# Design review: a minibinder for a Streptomyces SseB domain protein

The starting design is a 64-residue minibinder with two helices and a trailing loop. Its target is an SseB protein N-terminal domain-containing protein from Streptomyces, possibly represented by a single domain.

Target sequence: MGAFLRGEGDSRALVEAVRGAELLLPLLGEGAVWTADSDDIRWLFAFTGTREMHTFLQQKWEAAEPGELPAELARYARYVAVNGEELLHELLPAWVGRDRVPMGVVVDVSSASRAFLPPVSGIVPDRIALDKQSVTDGEAVAW

Starting design: MKIPKNIRELVLLFAKLQWELERASSEEREKILKELEEIWEVFFYAIYLKNGKKGGNFYFFRII

Predicted starting complex, target first:
């Protein structure tokens, strides 16, 4: 069973645990954070410890094709530590407002204890939650 | 239940299932939890495994 969670099932417990946690955001280059886009949702990779972060970076390095990642910088783990509450309630809203791309968070993705924090009410503020926004059939066309 | 492959639709299904979980009987709860676990497996594949096998979707943002 995933870390969602060992029979609790309630995203509130997950969010409370994340709010109280210090999360490491690995940096690349001049302070860029690691993300992945999937179907127009951007997912931020965050980690509860340096061991979990190192495992992720090593897996990404091993999976990368030659030249895809900066050789020396990708292997030298710089990071910033952020409070989980600040991440979910201040940083994500600022980044979503700036880039207009919905964002979720993945915690400890390379671990069996991984957690997915999708951009929904109860996890992120309602103003950036997908289930609190209108979706129209015609919105796929840029007008 | 059919699990969407589009991640945006999957996030919306996740939200619906969480709402239902809060109101579920003990018997309904196990079925809903199993569906949520399936959604997490799709998230894991789409967000990490698919992108990690091929480059392309790693977008870096400055924090400042």
């Amino acid at each position: 069973m995933g870390a969602f969670l060992r029979g609790e099932g309630d995203s509130r417990a997950l969010v409370e645990a994340v709010r109280g946690a210090e999360l490491l955001l690995p940096l690349l280059g001049e302070g860029a954070v690691w993300t992945a886009d999937s179907d127009d949702i951007r997912w931020l990779f965050a980690f509860t410890g340096t061991r979990e972060m190192h495992t992720f970076l090593q897996q990404k390095w091993e999976a990368a094709e030659p030249g895809e990642l900066p050789a020396e910088l990708a292997r030298y783990a710089r990071y910033v530590a952020v409070n989980g509450e600040e991440l979910l309630h201040e940083l994500l809203p600022a980044w979503v407002g700036r880039d207009r791309v919905p964002m979720g968070v993945v915690v400890d993705v390379s671990s069996a204890s991984r957690a997915f924090l999708p951009p929904v009410s109860g996890i992120v503020p309602d103003r950036i939650a997908l289930d609190k926004q209108s979706v129209t059939d015609g919105e796929a066309v840029a007008w | 239940m059919k699990i969407p492959k589009n991640i945006r639709e999957l996030v919306l299904l996740f939200a619906k299932l969480q709402w239902e979980l809060e109101r579920a009987s003990s018997e309904e709860r196990e079925k809903i939890l199993k569906e949520l676990e399936e959604i997490w497996e799709v998230f894991f594949y789409a967000i990490y495994l698919k992108n990690g096998k091929k480059g392309g979707n790693f977008y870096f943002f400055r924090i400042i």

All structures and binding effects here are computed, not measured. Target residues are always identified as such; all others belong to the binder.

The first helix lays Val11, Phe14 and Ala15 across a patch including target Pro118, Val120 and Leu130. The second sets Trp40, Phe43, Phe44 and Ile47 around target Phe116, while Tyr48 hydrogen-bonds to target Gln59 and Ser110. The trailing loop rests against target Val33 and Trp34.

## 1. Positions 60 and 62

After mutating phenylalanine 60 to lysine and arginine 62 to tryptophan, the binder is predicted to bind about as before. In the trailing loop, Lys60 gains a backbone hydrogen bond to target Thr35 and a salt bridge with target Asp37, perhaps offset by repulsion from target Arg42. Trp62 leans on target Arg98. The starting design remains the incumbent.

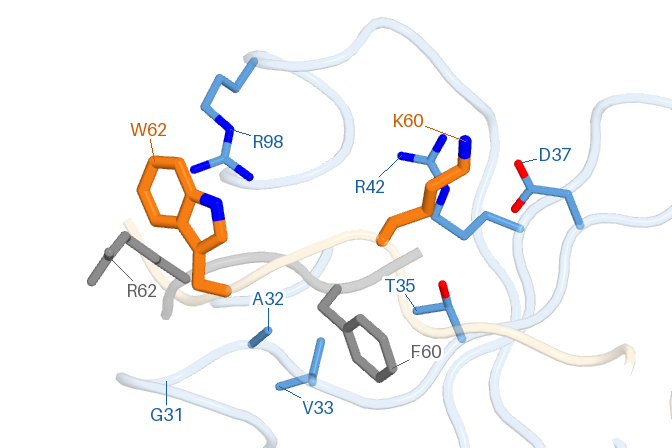
Phenylalanine 60 to lysine and arginine 62 to tryptophan (old side chains gray, new orange), with target Asp37, Arg42 and Arg98 in blue. Here and below, any dashes link polar atoms that lie close in one sampled model; the text counts only contacts that most of the models share.

## 2. Positions 37, 44 and 58

With glutamate 37 to tyrosine, phenylalanine 44 to methionine and phenylalanine 58 to glutamine, predicted engagement fades. Met44 loses target Val109, Gln58 gives up target Trp34, and Tyr37 finds no lasting partner. Removing the two phenyl rings probably costs useful nonpolar packing.

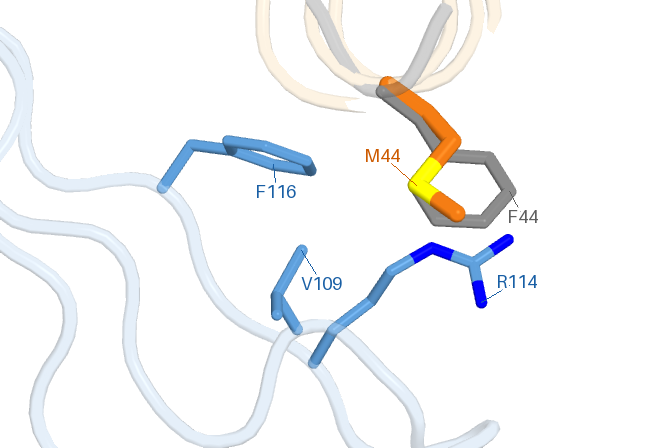
Phenylalanine 44 to methionine, with target Val109, Arg114 and Phe116.

## 3. Positions 11, 15 and 57

The mutant carrying valine 11 to isoleucine, alanine 15 to serine and asparagine 57 to aspartate shows essentially unchanged computed binding. Ile11 adds contact with target Trp43, Ser15 hydrogen-bonds to target Asp131, and Asp57 stays peripheral. The first helix seems to tolerate these modest enlargements, but the incumbent stands.

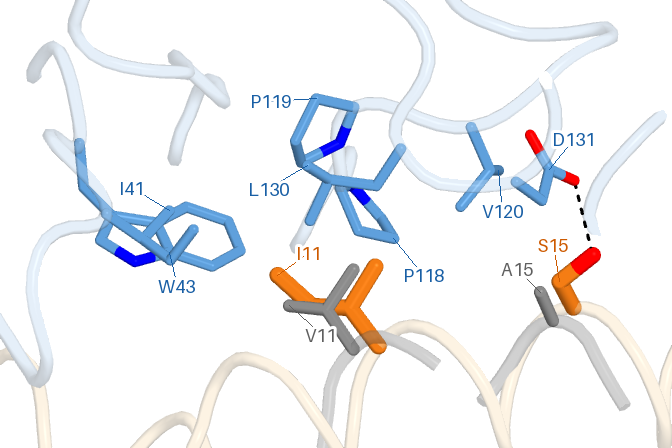
Valine 11 to isoleucine and alanine 15 to serine, with target Trp43 and Asp131.

## 4. Positions 7, 46 and 61

Should isoleucine 7, alanine 46 and phenylalanine 61 all change to tyrosine, the target is expected to be held far more weakly. No reliable pose emerges. Ile7 and Ala46 lie by target Asp39 and Ser38 respectively, a turn that may lack room for rings.

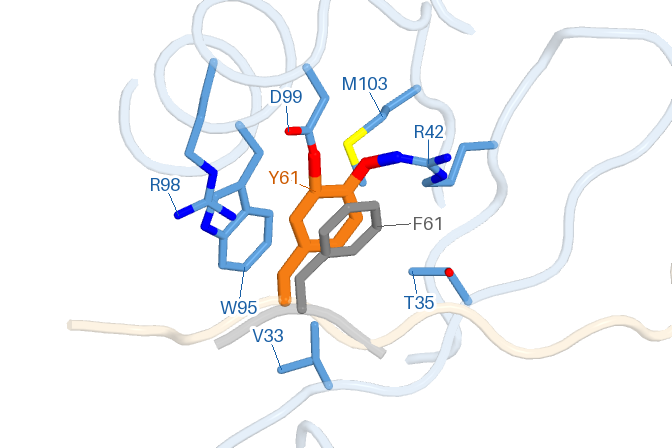
Phenylalanine 61 to tyrosine, with target Val33, Trp95 and Arg98.

## 5. Positions 44 and 52

The bottom line on phenylalanine 44 to tyrosine and glycine 52 to leucine is improved predicted binding. Tyr44 preserves the ring's packing against target Val109, Arg114 and Phe116. Where glycine only grazed target Ala63, Leu52 settles against it and target Gln59, plausibly burying more surface. Tyr59 also gains backbone pairing with target Thr35. Both mutations carry forward.

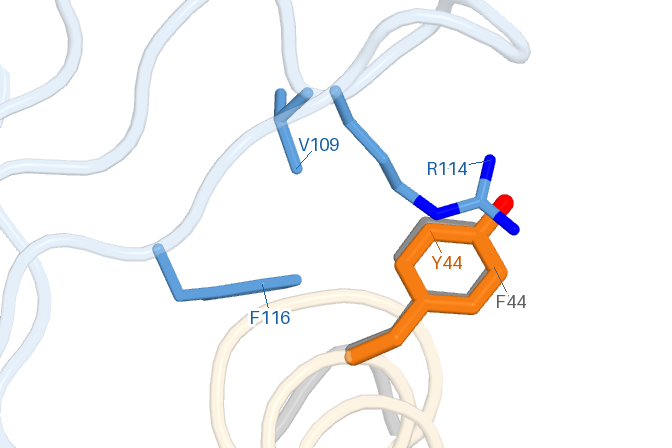
Phenylalanine 44 to tyrosine, with target Val109, Arg114 and Phe116.

## 6. Positions 11, 37, 55 and 63

Against the incumbent, valine 11 to tryptophan, glutamate 37 to methionine, glycine 55 to glutamine and isoleucine 63 to phenylalanine give far weaker modelled binding. Placement is uncertain. Tryptophan may overfill Val11's site among target Ile41, Trp43 and Pro118, although disturbing Ile63 against target Val33 and Trp95 could also matter.

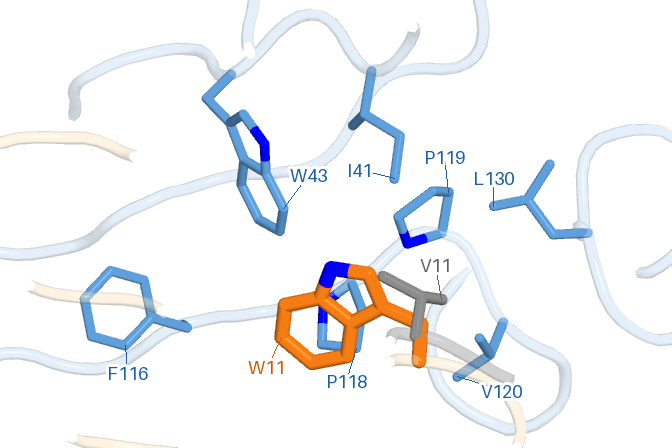
Valine 11 to tryptophan, with target Ile41, Trp43 and Pro118.

## 7. Positions 41, 48, 54 and 58

After glutamate 41 to aspartate, tyrosine 48 to glutamate, lysine 54 to glycine and phenylalanine 58 to tyrosine, the binder is predicted to bind far more loosely. Position 48 trades its hydrogen bonds and its packing with target Phe45, Phe56 and Val109 for a salt bridge to target Arg114. A carboxylate probably suits that nonpolar patch poorly. The pose shifts, and Tyr58 also loses target Phe45.

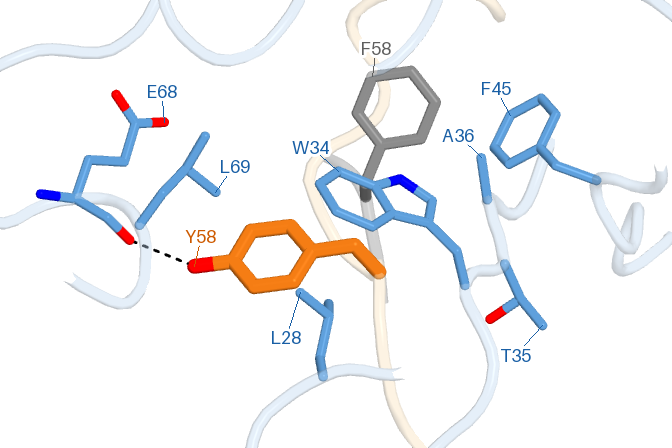
Phenylalanine 58 to tyrosine, with target Trp34, Phe45 and Leu69.

## 8. Positions 11 and 46

With valine 11 to alanine and alanine 46 to glutamine, computed engagement fades sharply. Ala11 only skims the hydrophobic site that valine filled, while position 46 still just brushes target Ser38. Lost packing at 11 is the likelier cause.

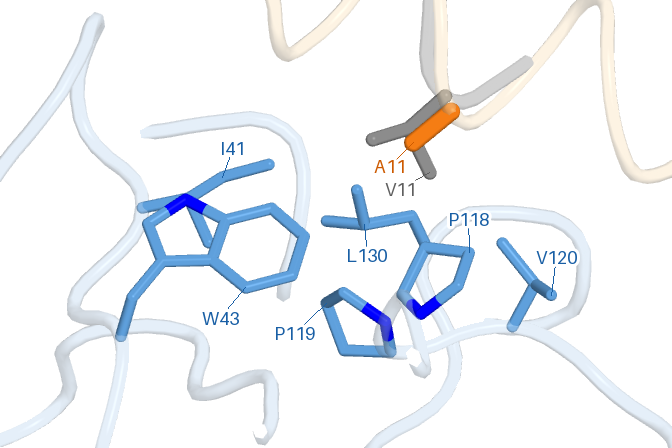
Valine 11 to alanine, with target Ile41, Pro118 and Leu130.

## 9. Positions 6, 7, 44 and 47

The mutant combining asparagine 6 to glutamate, isoleucine 7 to valine, tyrosine 44 to glutamine and isoleucine 47 to valine shows much poorer predicted binding. Without a dependable pose, explanations are tentative: Glu6 may repel target Asp39, and smaller residues at 44 and 47 may uncover target Phe116.

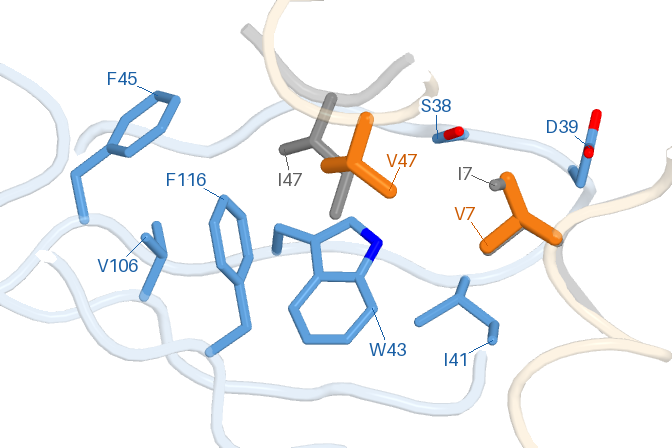
Isoleucines 7 and 47 to valine, with target Asp39, Trp43 and Phe116.

## 10. Positions 18, 40, 59 and 61

Should glutamine 18 to aspartate, tryptophan 40 to serine, tyrosine 59 to aspartate and phenylalanine 61 to threonine be adopted, the target is expected to be held more tightly. Asp18 keeps a hydrogen bond to target Ser11. Asp59 and Thr61 retain their backbone pairing and add hydrogen bonds to the target's Asp37 backbone and Thr35 respectively. These may compensate for lost aromatic packing at 40 and 61 and for Asp59's like charge near target Asp37, but the contacts do not fully explain the gain. This mutant becomes the incumbent.

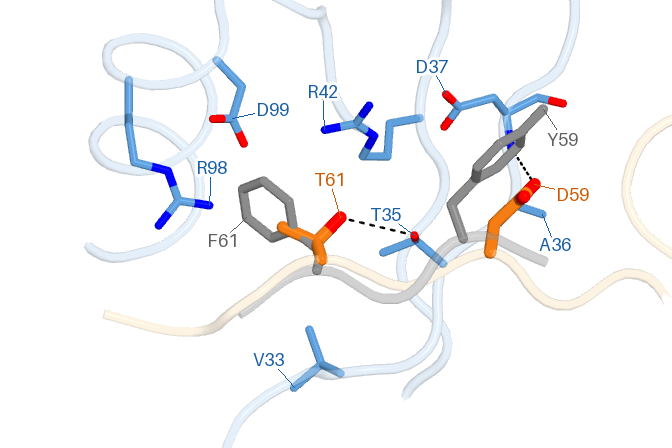
Phenylalanine 61 to threonine and tyrosine 59 to aspartate, with target Val33, Thr35 and Asp37.

## 11. Positions 6, 21 and 46

The verdict on asparagine 6 to glutamate, leucine 21 to phenylalanine and alanine 46 to glycine is far poorer modelled binding. The binder cannot be placed reliably. Glu6 again brings negative charge toward target Asp39, Phe21 adds bulk by target Asp10, and glycine may loosen the second helix.

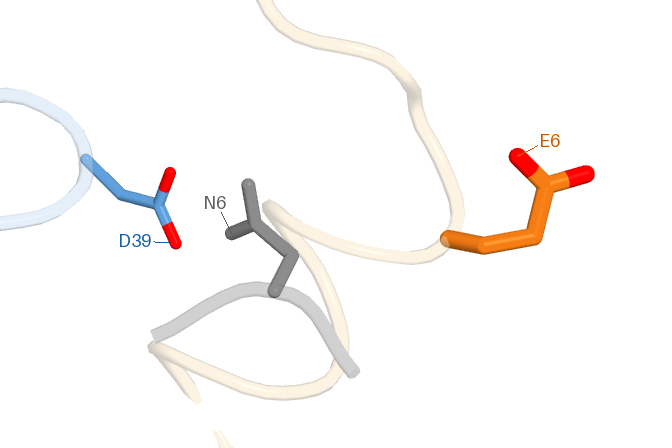
Asparagine 6 to glutamate, overlaid on the incumbent's pose beside target Asp39.

## 12. Positions 15, 29 and 48

Compared with the incumbent, alanine 15 to lysine, arginine 29 to valine and tyrosine 48 to tryptophan give far weaker predicted binding. The pose is unresolved. Valine cannot keep Arg29's salt bridge to target Asp10, and tryptophan is bulkier than Tyr48 and lacks its hydroxyl; either could contribute.

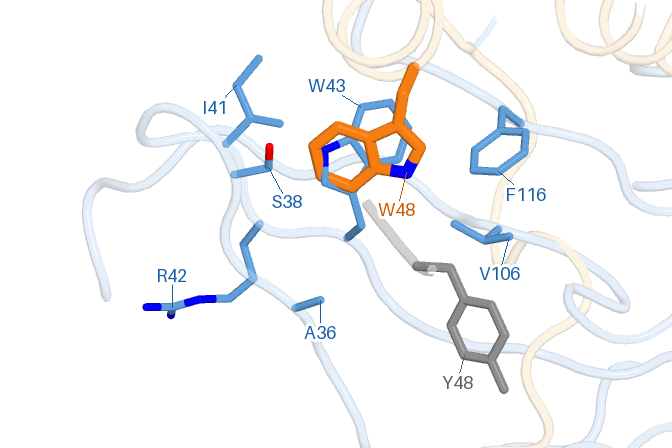
Tyrosine 48 to tryptophan, overlaid on the incumbent's pose with target Trp43, Val106 and Phe116.

## 13. Positions 11, 52 and 59

After valine 11 to alanine, leucine 52 to glycine and aspartate 59 to tyrosine, the binder is expected to bind more loosely. Ala11 again underfills its site, Gly52 surrenders packing against target Lys60 and Ala63, and Tyr59 exchanges hydrogen bonds for contact with target Arg42. Each is a plausible cost.

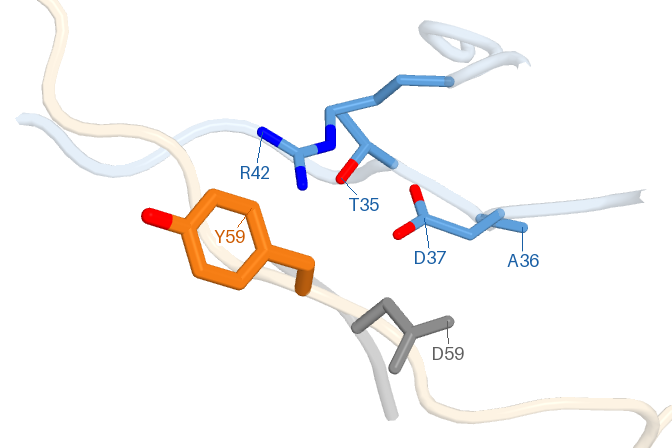
Aspartate 59 to tyrosine, with target Thr35, Asp37 and Arg42.

## 14. Positions 7, 46 and 64

With isoleucine 7 to valine, alanine 46 to glutamine and isoleucine 64 to asparagine, predicted engagement intensifies. Val7 keeps target Ser38 and Asp39 and adds target Trp43, Gln46 gains a backbone hydrogen bond with target Ser38, and Asn64 has no steady partner. A closer fit around this turn may explain the gain. All three carry forward, and Gln46's presence here further implicates Ala11 in mutant 8.

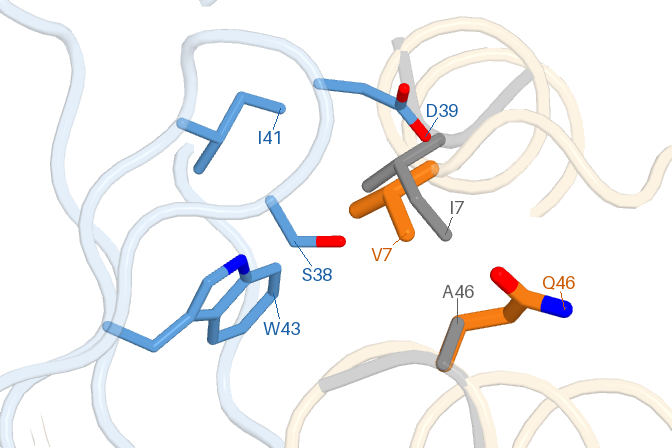
Isoleucine 7 to valine and alanine 46 to glutamine, with target Ser38, Asp39 and Trp43.

## 15. Positions 43, 54 and 60

The mutant with phenylalanine 43 to isoleucine, lysine 54 to tryptophan and phenylalanine 60 to tyrosine shows poorer computed binding. Ile43 still meets target Trp43 and Phe116, Tyr60 still meets target Ala32, and Trp54 merely grazes target Lys60. Gln46 loses its hydrogen bond while Glu37 gains a salt bridge to target Arg6, leaving the cause unclear.

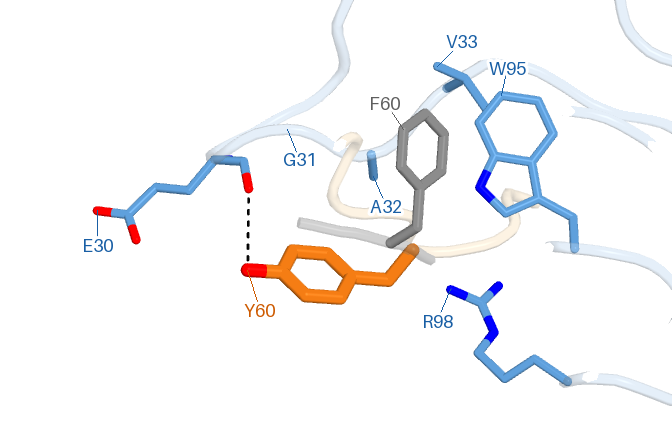
Phenylalanine 60 to tyrosine, with target Ala32, Val33 and Trp95.

## 16. Positions 12, 15, 18 and 44

Should leucine 12 to glutamate, alanine 15 to lysine, aspartate 18 to glutamine and tyrosine 44 to isoleucine be adopted, the predicted hold weakens. Glu12 leaves target Leu130 and Asp131, Val11 loses much of its packing, and Ile44 lacks tyrosine's hydrogen bond to target Arg114. Gln18 still bonds to target Ser11. A new salt bridge from Lys15 to target Asp131 apparently cannot cover the losses.

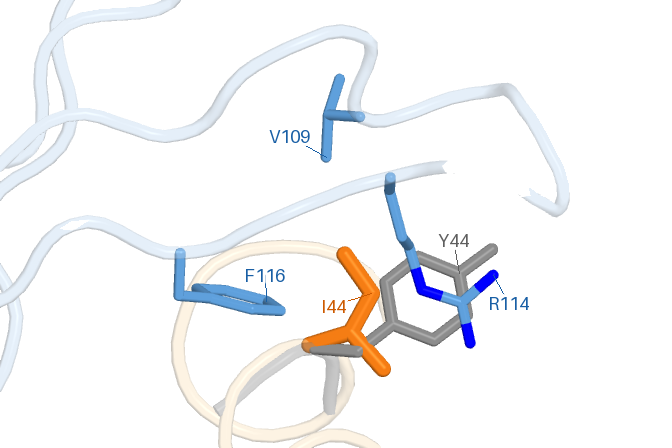
Tyrosine 44 to isoleucine, with target Val109, Arg114 and Phe116.

## 17. Positions 43, 44 and 55

The bottom line on phenylalanine 43 to tryptophan, tyrosine 44 to lysine and glycine 55 to phenylalanine is much poorer predicted binding. No trustworthy complex results. Trp43 may crowd target Phe116, Lys44 may repel target Arg114, and Phe55 could restrict the loop.

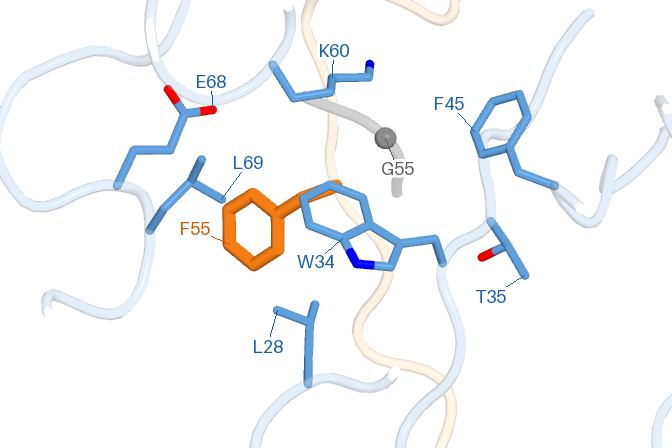
Glycine 55 to phenylalanine, with target Trp34, Lys60 and Glu68.

## 18. Positions 8 and 44

Against the incumbent, arginine 8 to alanine with tyrosine 44 to histidine gives far weaker computed binding. The arrangement is uncertain. Alanine probably cannot match Arg8's reach to target Ile41 and Leu130, and histidine offers target Val109 and Phe116 a smaller, more polar ring.

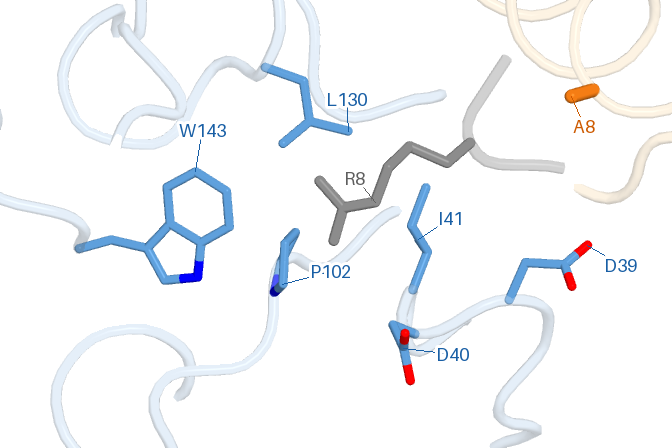
Arginine 8 to alanine, overlaid on the incumbent's pose with target Ile41 and Leu130.

## 19. Positions 5, 15, 43 and 47

After lysine 5 to histidine, alanine 15 to tyrosine, phenylalanine 43 to isoleucine and isoleucine 47 to tryptophan, the binder is predicted to bind far more loosely. No convincing pose appears. Position 5 is peripheral, so crowding seems likelier, with Tyr15 against target Val120 or Trp47 against target Trp43 and Phe116.

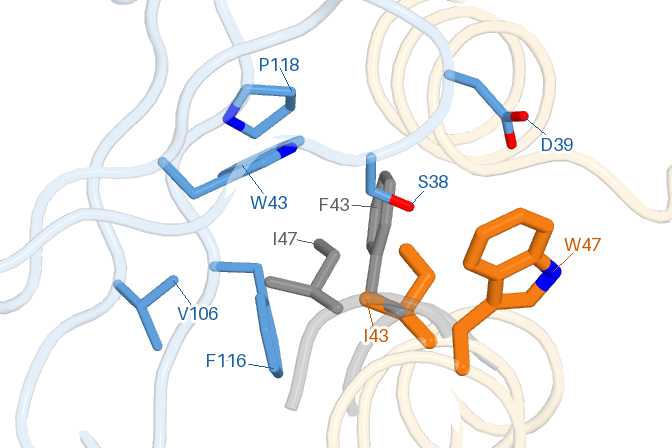
Isoleucine 47 to tryptophan and phenylalanine 43 to isoleucine, overlaid on the incumbent's pose with target Trp43 and Phe116.

## The resulting design

Mutant 14 is the best overall, incorporating the mutations of mutants 5 and 10. Its interface is confidently modelled, and its predicted binding is far better than the starting design's.

Final sequence: MKIPKNVRELVLLFAKLDWELERASSEEREKILKELEEISEVFYYQIYLKNLKKGGNFDFTRIN

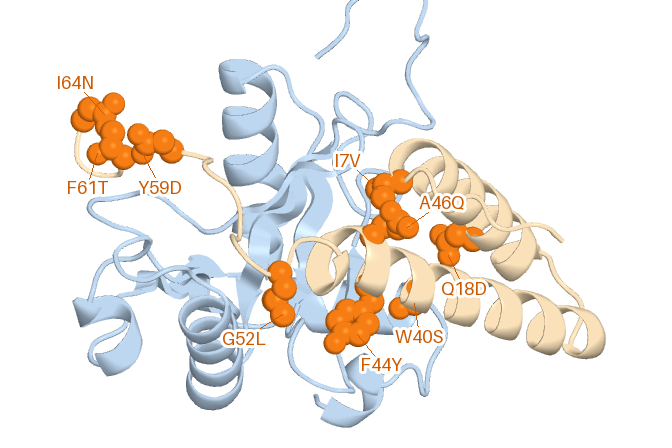
The final complex, with the target pale blue, the binder pale orange and side chains that differ from the start as orange spheres.

## What this target wants

Because the mutations come in groups, individual preferences are inferences. On the first helix, the predictions favor a medium, branched hydrophobe at 11, valine or isoleucine, against target Ile41, Trp43 and Pro118. Val7, Arg8, Leu12 and Phe14 extend that packing, with a small residue at 15 and a hydrogen-bonding one at 18.

On the second helix, they favor Phe43, Tyr44 and Ile47 around target Phe116, Gln46 beside target Ser38, and Tyr48 for combined aromatic packing and hydrogen bonding. Tryptophan at 40 appears dispensable. In the loop, they favor leucine at 52 and small polar residues at 59 and 61, although those last two are not among the final model's firm contacts.

The predictions disfavor alanine or tryptophan at 11, glutamate at 6 or 12 near the target's aspartates, and large residues at 15. Every mutant replacing Phe43, Ile47 or Tyr48 also fares worse, as does every one with neither phenylalanine nor tyrosine at 44.